# Nanobody substitutions at the interface with a Bacteroidota DUF4252 protein

The target is a DUF4252 domain-containing protein from Bacteroidota: MAIRKSKEKKLQVQDTLENVREKSMSALNQGGFKKIENNDNLNQIRAKFNNFFVVGNIEIIFAKNDDGVDINLKSTANADNIFALFSSPNDKIMKSFTDNY

The starting binder is a 120-residue nanobody: EVQLVESGGGLVQPGGSLRLSCTTSTSLFRLYIMGWYRQAPGKQRELVASINTKGSTNYADSMKGRFTISRDNARNTVFLEMNNLTTEDTAVYYCNALRLLTFSPGDDYWGQGTQVTVSS

This is the structural model for those sequences.
Amino acid sequence: MAIRKSKEKKLQVQDTLENVREKSMSALNQGGFKKIENNDNLNQIRAKFNNFFVVGNIEIIFAKNDDGVDINLKSTANADNIFALFSSPNDKIMKSFTDNY
Amino acid sequence: EVQLVESGGGLVQPGGSLRLSCTTSTSLFRLYIMGWYRQAPGKQRELVASINTKGSTNYADSMKGRFTISRDNARNTVFLEMNNLTTEDTAVYYCNALRLLTFSPGDDYWGQGTQVTVSS
Repeated sequence: MAIRKSKEKKLQVQDTLENVREKSMSALNQGGFKKIENNDNLNQIRAKFNNFFVVGNIEIIFAKNDDGVDINLKSTANADNIFALFSSPNDKIMKSFTDNY
Repeated sequence: EVQLVESGGGLVQPGGSLRLSCTTSTSLFRLYIMGWYRQAPGKQRELVASINTKGSTNYADSMKGRFTISRDNARNTVFLEMNNLTTEDTAVYYCNALRLLTFSPGDDYWGQGTQVTVSS
């Protein structure tokens, strides 16, 4: 049975939308994400994450606020492999982005 | 609370070089994404360069090849080497320390800035 689960997290940074988008693209590239799709009209980036242990994707939606920019992360991952028993695959996807930001 | 102290700014002629330093008050420096930003009068603050916790760098397109960011985790210090300066590089340069956490609020600290003036 194929199970996909999603997790969402909002990050907040004191920066401009332009800078946040640039650093986010760099983080995705460094984090091993593939098929990165940038949609400027929606303030959205989507990417695939597929390595030996985790299969899924990330969606990033940016929102400007009074204090800077909200970075809204949504990861979706297959949860039916053996490695999901020991750690959240969605947490791995999110850390692959944040560790490289 | 983390304090950031920039130094190395000043007046330089076009074509000259400067090295900026930013020293942090935290022993947890190695966990921070460090960045240099600048703001000229009447303009929006812009990214110059950043260096993440793994040492990977990101540069704004206009700074590529002229500026180099580096970090010294033992000294809790980030550097910006600026070469071949032009009058368009005149700005206040700010240090930023950012910690992103997925399970709790992170940290986002800014220094007071150091003035760089490029003038003939």

Numbering is sequential along each chain, with no antibody scheme applied. All structures and binding effects here are computed, and none has been measured.

The site on the target includes a strand and loop from K7 to D15, a helical face from N19 to Q30, and a helical stretch from D91 to N100 that leads into Y101. The nanobody's CDR3 reaches target V13, Q14, D91, T98 and Y101, while CDR2 hydrogen-bonds to target Q30 and N100. Framework residues Y37, L47 and W110 cover target Q14, D15, N19 and K23. Each variant is built on the running best, initially this starting design.

## CDR3 and its neighbours in the other loops

The first variant combines L100Y and D108R. Binder L100 rests against target T98 and Y101, and binder D108 hydrogen-bonds with target Q14. In the computational screen, the pair is predicted to weaken binding sharply. No reliable pose emerges. A tyrosine may crowd the leucine's space, or the charge reversal may disturb the bonding to Q14, but the effects can't be separated.

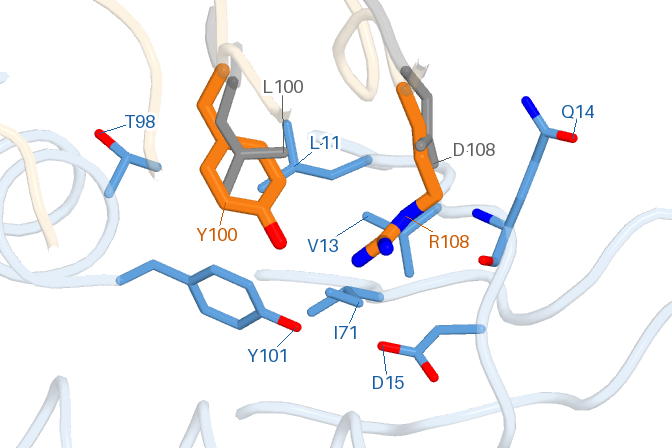
L100Y and D108R overlaid on the earlier pose near target Q14, T98 and Y101, with old side chains gray, new ones orange and target residues blue. Each close-up shows one of several predicted models, with close polar atoms joined by dashes; the description keeps to bonds found in a majority of the models.

Next is T102I alone, at a binder threonine that only grazes target K9, M94 and T98. Next to the running best, this variant is predicted to bind far worse, and its placement is uncertain. Isoleucine keeps the branched shape while trading a hydroxyl for more hydrocarbon. The threonine's light contacts don't explain so large an effect.

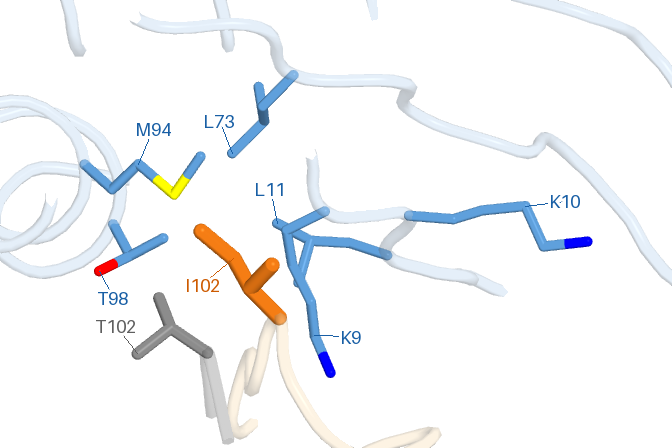
T102I superimposed on the earlier pose, beside target K9, M94 and T98.

S50I and D108Y change a CDR2 serine that brushes target K23 and the aspartate bonded to target Q14. As far as predicted binding goes, the combination is strongly detrimental. Without a dependable complex, I can only infer that losing the carboxylate, or adding bulk at either position, suits these polar partners poorly.

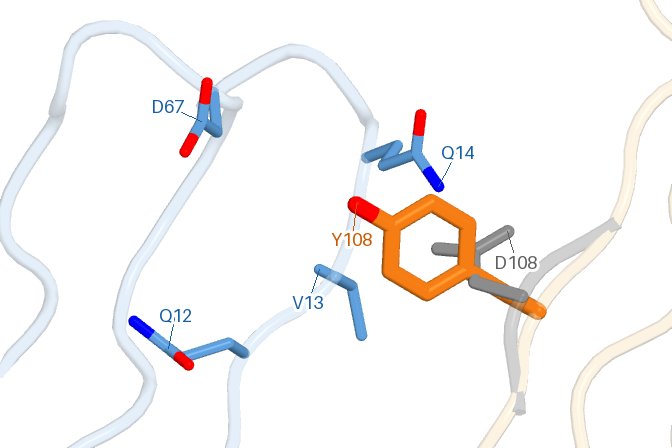
D108Y placed on the earlier pose, near target Q12, V13 and Q14.

I33L alters the CDR1 residue lying against target Y101, while T102E replaces the threonine near target K9, M94 and T98. The screen predicts much weaker binding, with no convincing pose. Glutamate could be costly to bury beside a methionine, and leucine could fit the tyrosine differently, but neither is tested alone.

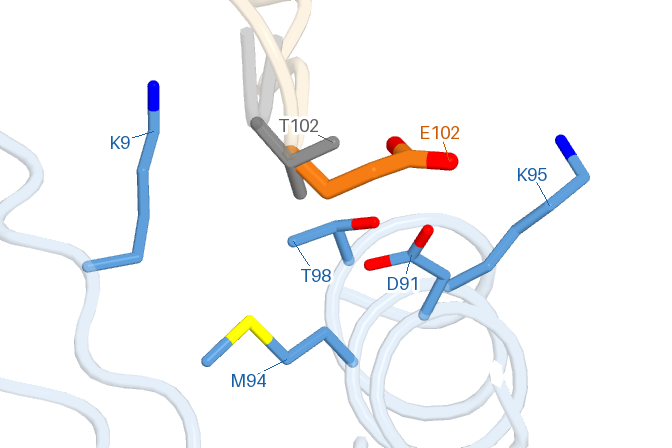
T102E with target K9, D91, M94, K95 and T98.

S50D comes with L101F. Both original residues make only glancing contact, binder S50 with target K23 and binder L101 with target K9 and L11. Compared with the running best, the variant is expected to bind far worse. Aspartate near lysine looks attractive on paper, but there is no trustworthy structure to show a salt bridge, and the old contacts leave the loss unexplained.

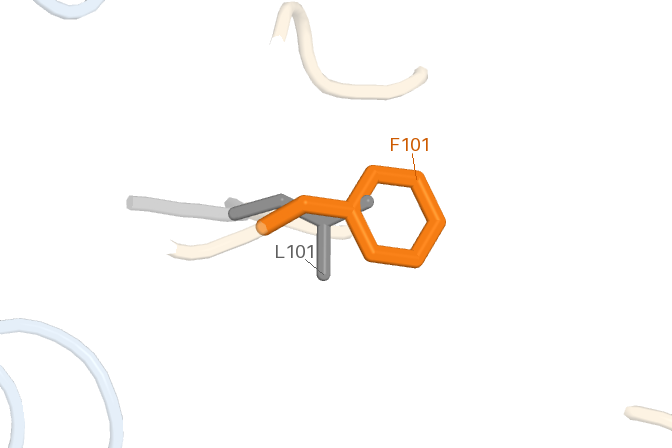
L101F overlaid on the earlier pose, with no target residue close enough to draw.

S56Q and N58I both sit in CDR2, where S56 hydrogen-bonds to target Q30 and N58 skims target E22, K23 and S26. For modelled binding, the pair is very harmful, leaving no well-defined pose. Glutamine may be too long to reproduce the serine's bond, or isoleucine, which branches close to the backbone, may sit awkwardly against the helix.

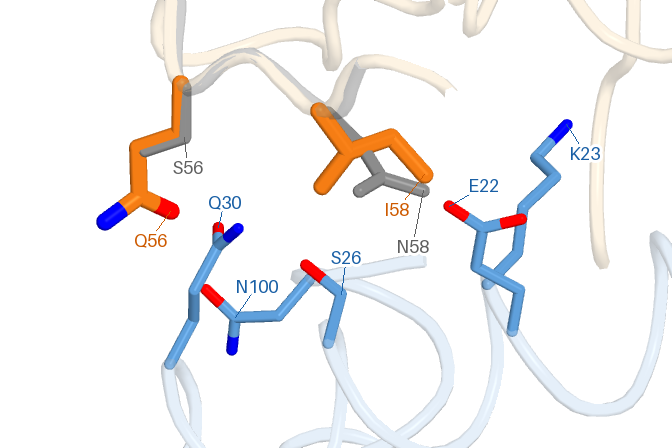
S56Q and N58I on the earlier pose, facing target E22, K23, S26 and Q30.

I33L and L101I each exchange a side chain for its isomer. Binder I33 leans on target Y101, and binder L101 lightly touches target K9 and L11. Computationally, the substitutions weaken binding. Both new residues keep the same partners, so the contacts don't account for the drop. Branching may matter at one position or both.

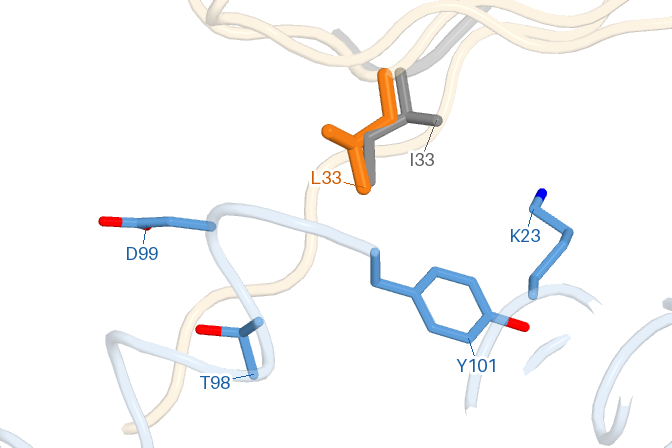
I33L with target K23, T98, D99 and Y101.

L100I and D108Q revisit the leucine against target T98 and Y101 and the aspartate bonded to target Q14. Set beside the running best, this variant is predicted to bind much worse, and it can't be placed with confidence. These are fairly mild changes, which suggests that leucine's shape, aspartate's geometry and charge, or both are important.

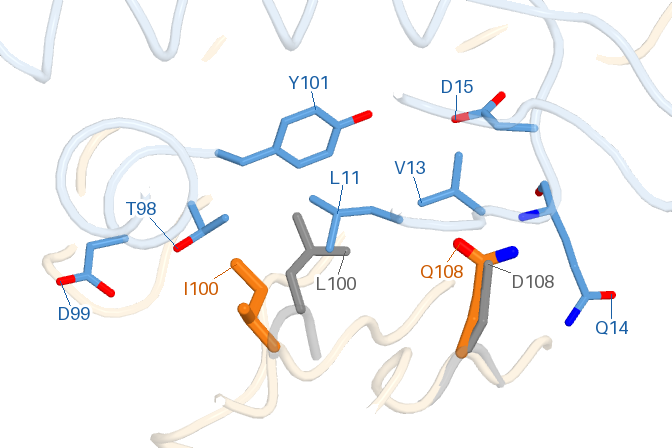
L100I and D108Q superimposed on the earlier pose, near target Q14, T98 and Y101.

## Around the target's C-terminal helix and the K9 strand

K54Q removes the charge from a CDR2 lysine that just reaches target D99 and N100. In terms of predicted binding, it is severely detrimental, and no reliable pose remains. A positive charge near target D99 may matter more than the light contact implies, since electrostatic attraction doesn't require tight packing. The starting design is still the running best.

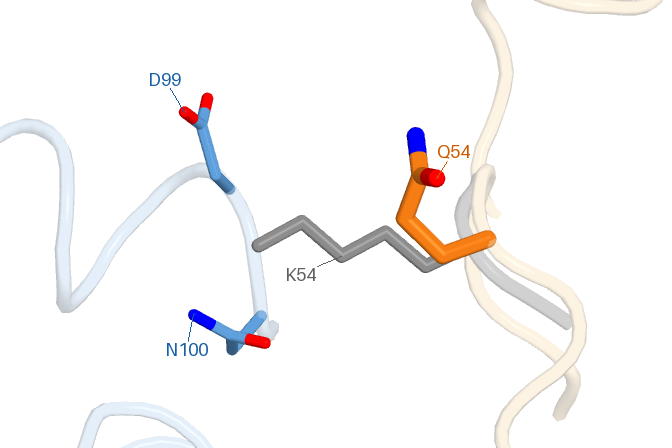
K54Q laid over the earlier pose, beside target D99 and N100.

K54R and T102I change that same lysine by target D99 and N100, along with the threonine grazing target K9, M94 and T98. In the screen, the pair is predicted to strengthen binding, and both substitutions are carried forward. Binder R54 packs against target N100. Binder I102 settles against target M94 and K95, and its backbone hydrogen-bonds to target K9.

Since T102I alone fares badly, K54R makes the difference when I102 is present. Arginine keeps the charge and adds a broad, flat end group, perhaps steadying a pose in which isoleucine can pack. Whether K54R would help alone is untested.

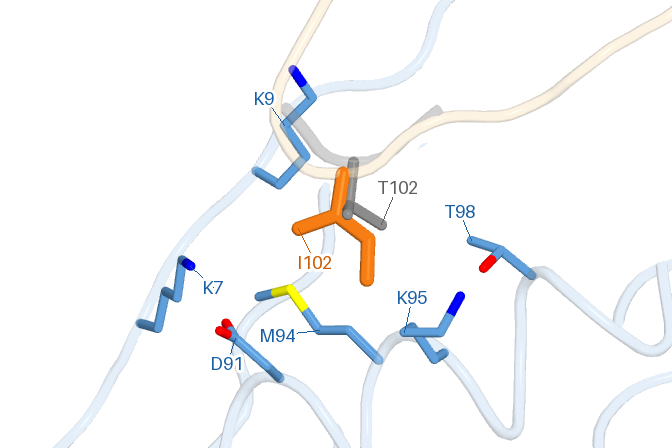
T102I among target K9, D91, M94, K95 and T98.

L101K and G106A are both in CDR3. The leucine brushes target K9 and L11, and the glycine has no persistent target contact. Relative to the updated running best, the variant is modelled to bind worse. The contacts remain as they were and offer no explanation. Repulsion from target K9 is possible, as is a loss of the backbone freedom that glycine allows.

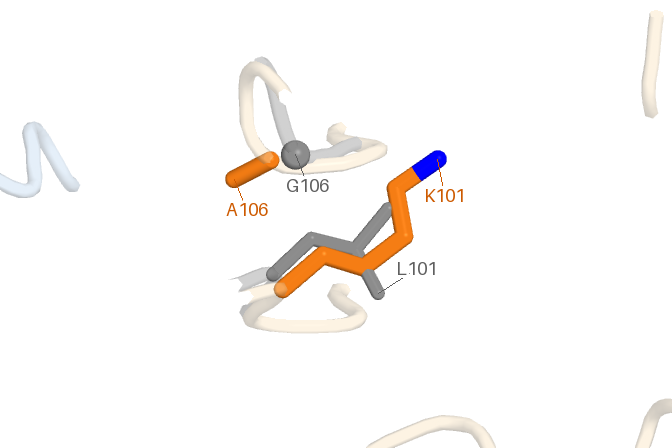
L101K and G106A, with no target residue near enough to show.

L101N puts a neutral amide in place of that leucine at the fringe of target K9 and L11. As far as computed binding goes, it is beneficial, and it joins the running best. Binder N101 still only skims the same residues, so no new contact explains the gain. Asparagine may suit the loop's conformation or its exposure to solvent.

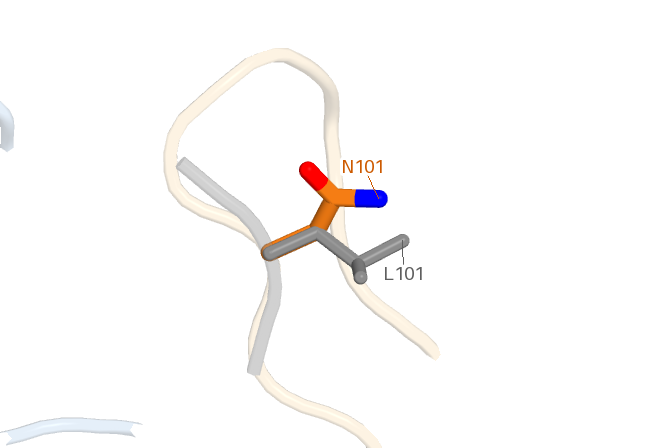
L101N, with no target residue within drawing range.

N52Y replaces a CDR2 asparagine that hydrogen-bonds to the backbone of target N100. The calculations predict greatly weakened binding and give no credible pose. This single substitution points directly at position 52, where a large ring probably can't fit or make the bond that the short amide does.

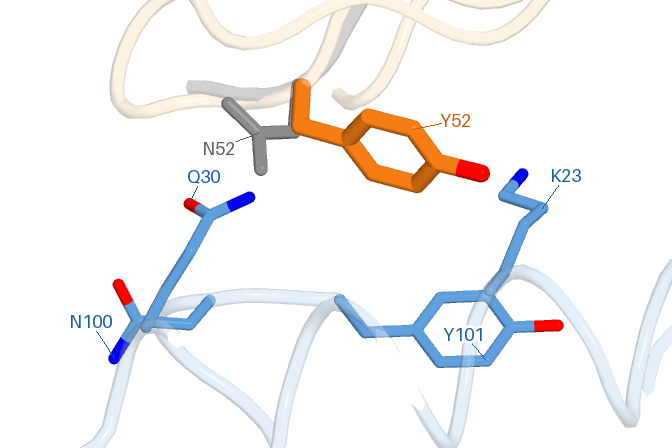
N52Y overlaid on the earlier pose, with target K23, Q30, N100 and Y101.

R54T and L100F replace the arginine resting on target N100 and the leucine against target T98 and Y101. Next to the running best, the variant is expected to bind far worse, with its placement unresolved. Either substitution could be responsible. Threonine gives up the charge at binder position 54, as glutamine does, and phenylalanine brings a ring to position 100, as tyrosine does.

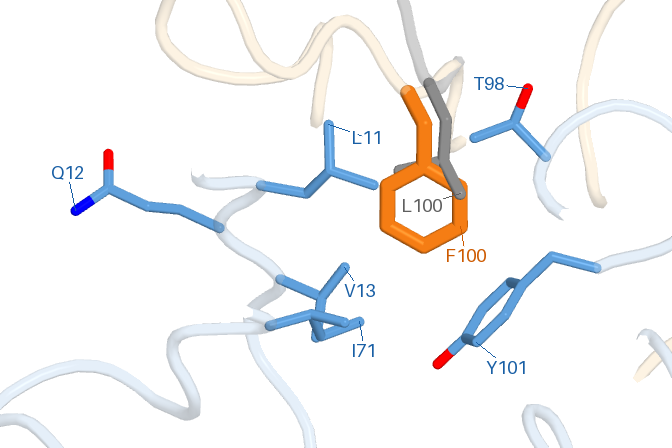
L100F on the earlier pose, near target L11, V13, T98 and Y101.

S50D and F103W change the serine at the edge of target K23 and the CDR3 phenylalanine lying on target D91. For predicted binding, the combination is highly detrimental, and no dependable complex results. Both variants containing S50D fare badly, which casts suspicion on the aspartate, but the larger tryptophan ring could also be at fault.

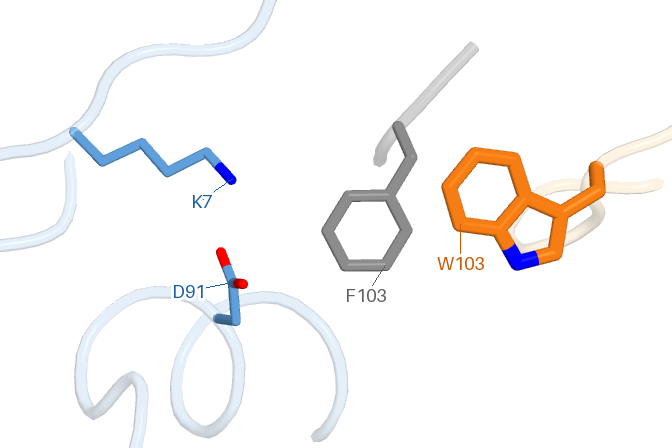
F103W superimposed on the earlier pose, beside target K7 and D91.

F103D exchanges the ring on target D91 for a small acid. The screen predicts roughly unchanged binding, so F103 stays. The contacts shift nonetheless: binder D103 hydrogen-bonds to the backbone of target K10 through both its backbone and its side chain. Binder I102 leaves target D91, M94 and K95 for K9, while binder R54 gains packing on target D99 and binder N58 on target S26. The gains and losses apparently cancel.

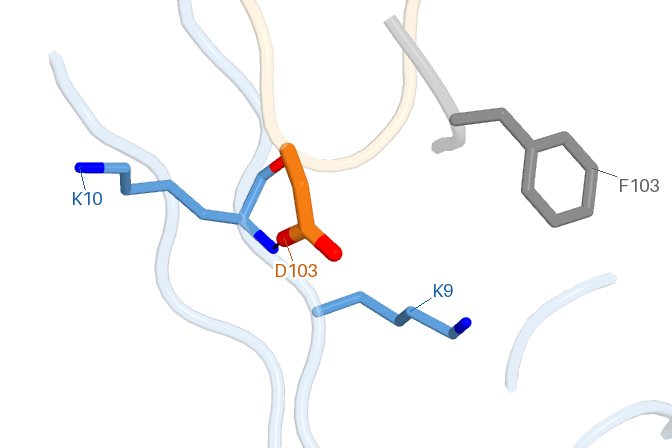
F103D with target K9 and K10, the old binder overlaid on the new pose.

## The E22 to Q30 helical face and the CDR3 tip

S56L and N58F replace the serine hydrogen-bonded to target Q30 and the asparagine grazing target E22 and K23. Against the running best, this variant is predicted to bind better, and both substitutions are kept. Binder L56 now lies against target Q30, and binder F58 against target E22 and K23.

These polar target residues have hydrocarbon stems, which plausibly offer a surface for nonpolar side chains. Shape seems to count too, given the result for S56Q with N58I. Neither substitution can be credited separately.

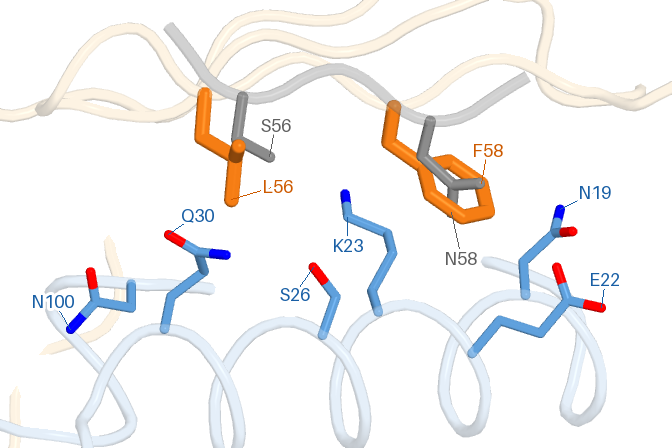
S56L and N58F along target E22, K23, S26 and Q30.

F58L and N101K change the ring covering target E22 and K23 and the asparagine just touching target K9 and L11. As far as modelled binding goes, the pair is strongly detrimental, with no reliable pose. Leucine may cover the helix less well than a flat ring. However, lysine at binder position 101 also appears in an earlier weaker variant, so the cause remains open.

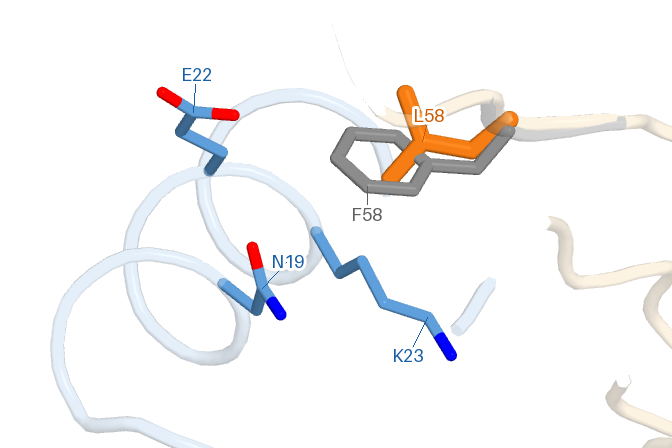
F58L placed on the earlier pose, near target N19, E22 and K23.

F103D is now tried with L56 and F58 in place, again removing the ring that rests on target D91. In the screen, it is predicted to weaken binding, and F103 is retained. Binder D103 again bonds to the backbone of target K10, and binder R54 gains contact with target D99, but binder L100 loses its packing on target L11. That loss may tip the balance against a substitution that is neutral in the earlier background.

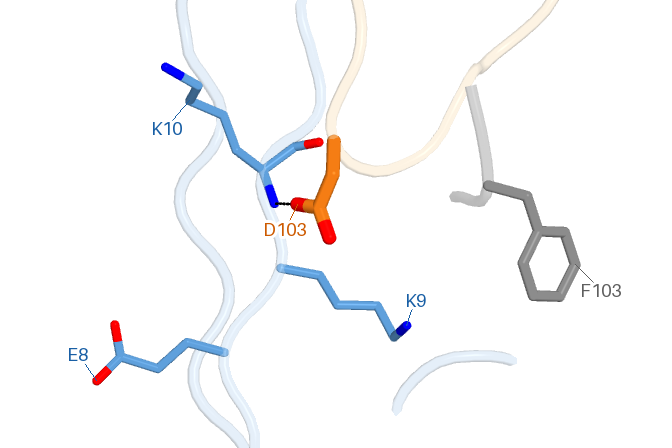
F103D beside target E8, K9 and K10, with the old binder superimposed on the new pose.

## The whole interface

The overall best design carries K54R, S56L, N58F, L101N and T102I: EVQLVESGGGLVQPGGSLRLSCTTSTSLFRLYIMGWYRQAPGKQRELVASINTRGLTFYADSMKGRFTISRDNARNTVFLEMNNLTTEDTAVYYCNALRLNIFSPGDDYWGQGTQVTVSS

It is predicted to bind far better than the start, and its interface is modelled with confidence. In this complex, binder R54 forms a salt bridge with target D99, binder S50 hydrogen-bonds to target K23, and the backbone of binder S104 bonds to target K9.

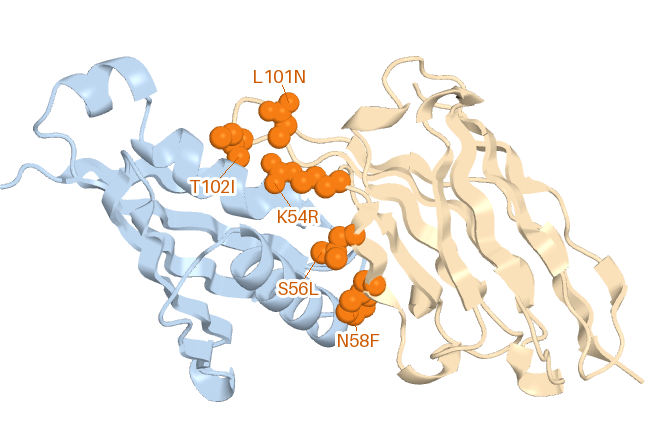
The final complex, with the target pale blue, the binder pale orange and side chains that differ from the start as orange spheres.

The predictions favor aliphatic binder residues around target L11, V13, T98 and Y101, supplied by I33, L98 and L100. They also favor keeping short hydrogen-bonding side chains at binder S50, N52 and D108, although only N52 is tested alone. Framework Y37, L47 and W110 meet target D15, N19 and Q14 respectively and are never varied.

Around that core, the favored binder has arginine at 54 facing target D99, together with isoleucine at 102 against target D91, M94 and K95. It pairs leucine at 56 with phenylalanine at 58 along the target's E22 to Q30 face, uses asparagine at 101, and keeps phenylalanine at 103.

The predictions argue against tyrosine at binder position 52, losing the positive charge at 54, and T102I without K54R. Aspartate at 103 is neutral at best, despite its new hydrogen bonds. On weaker evidence from paired substitutions, they also discourage replacing binder L100 or D108, and placing aspartate at 50 or lysine at 101.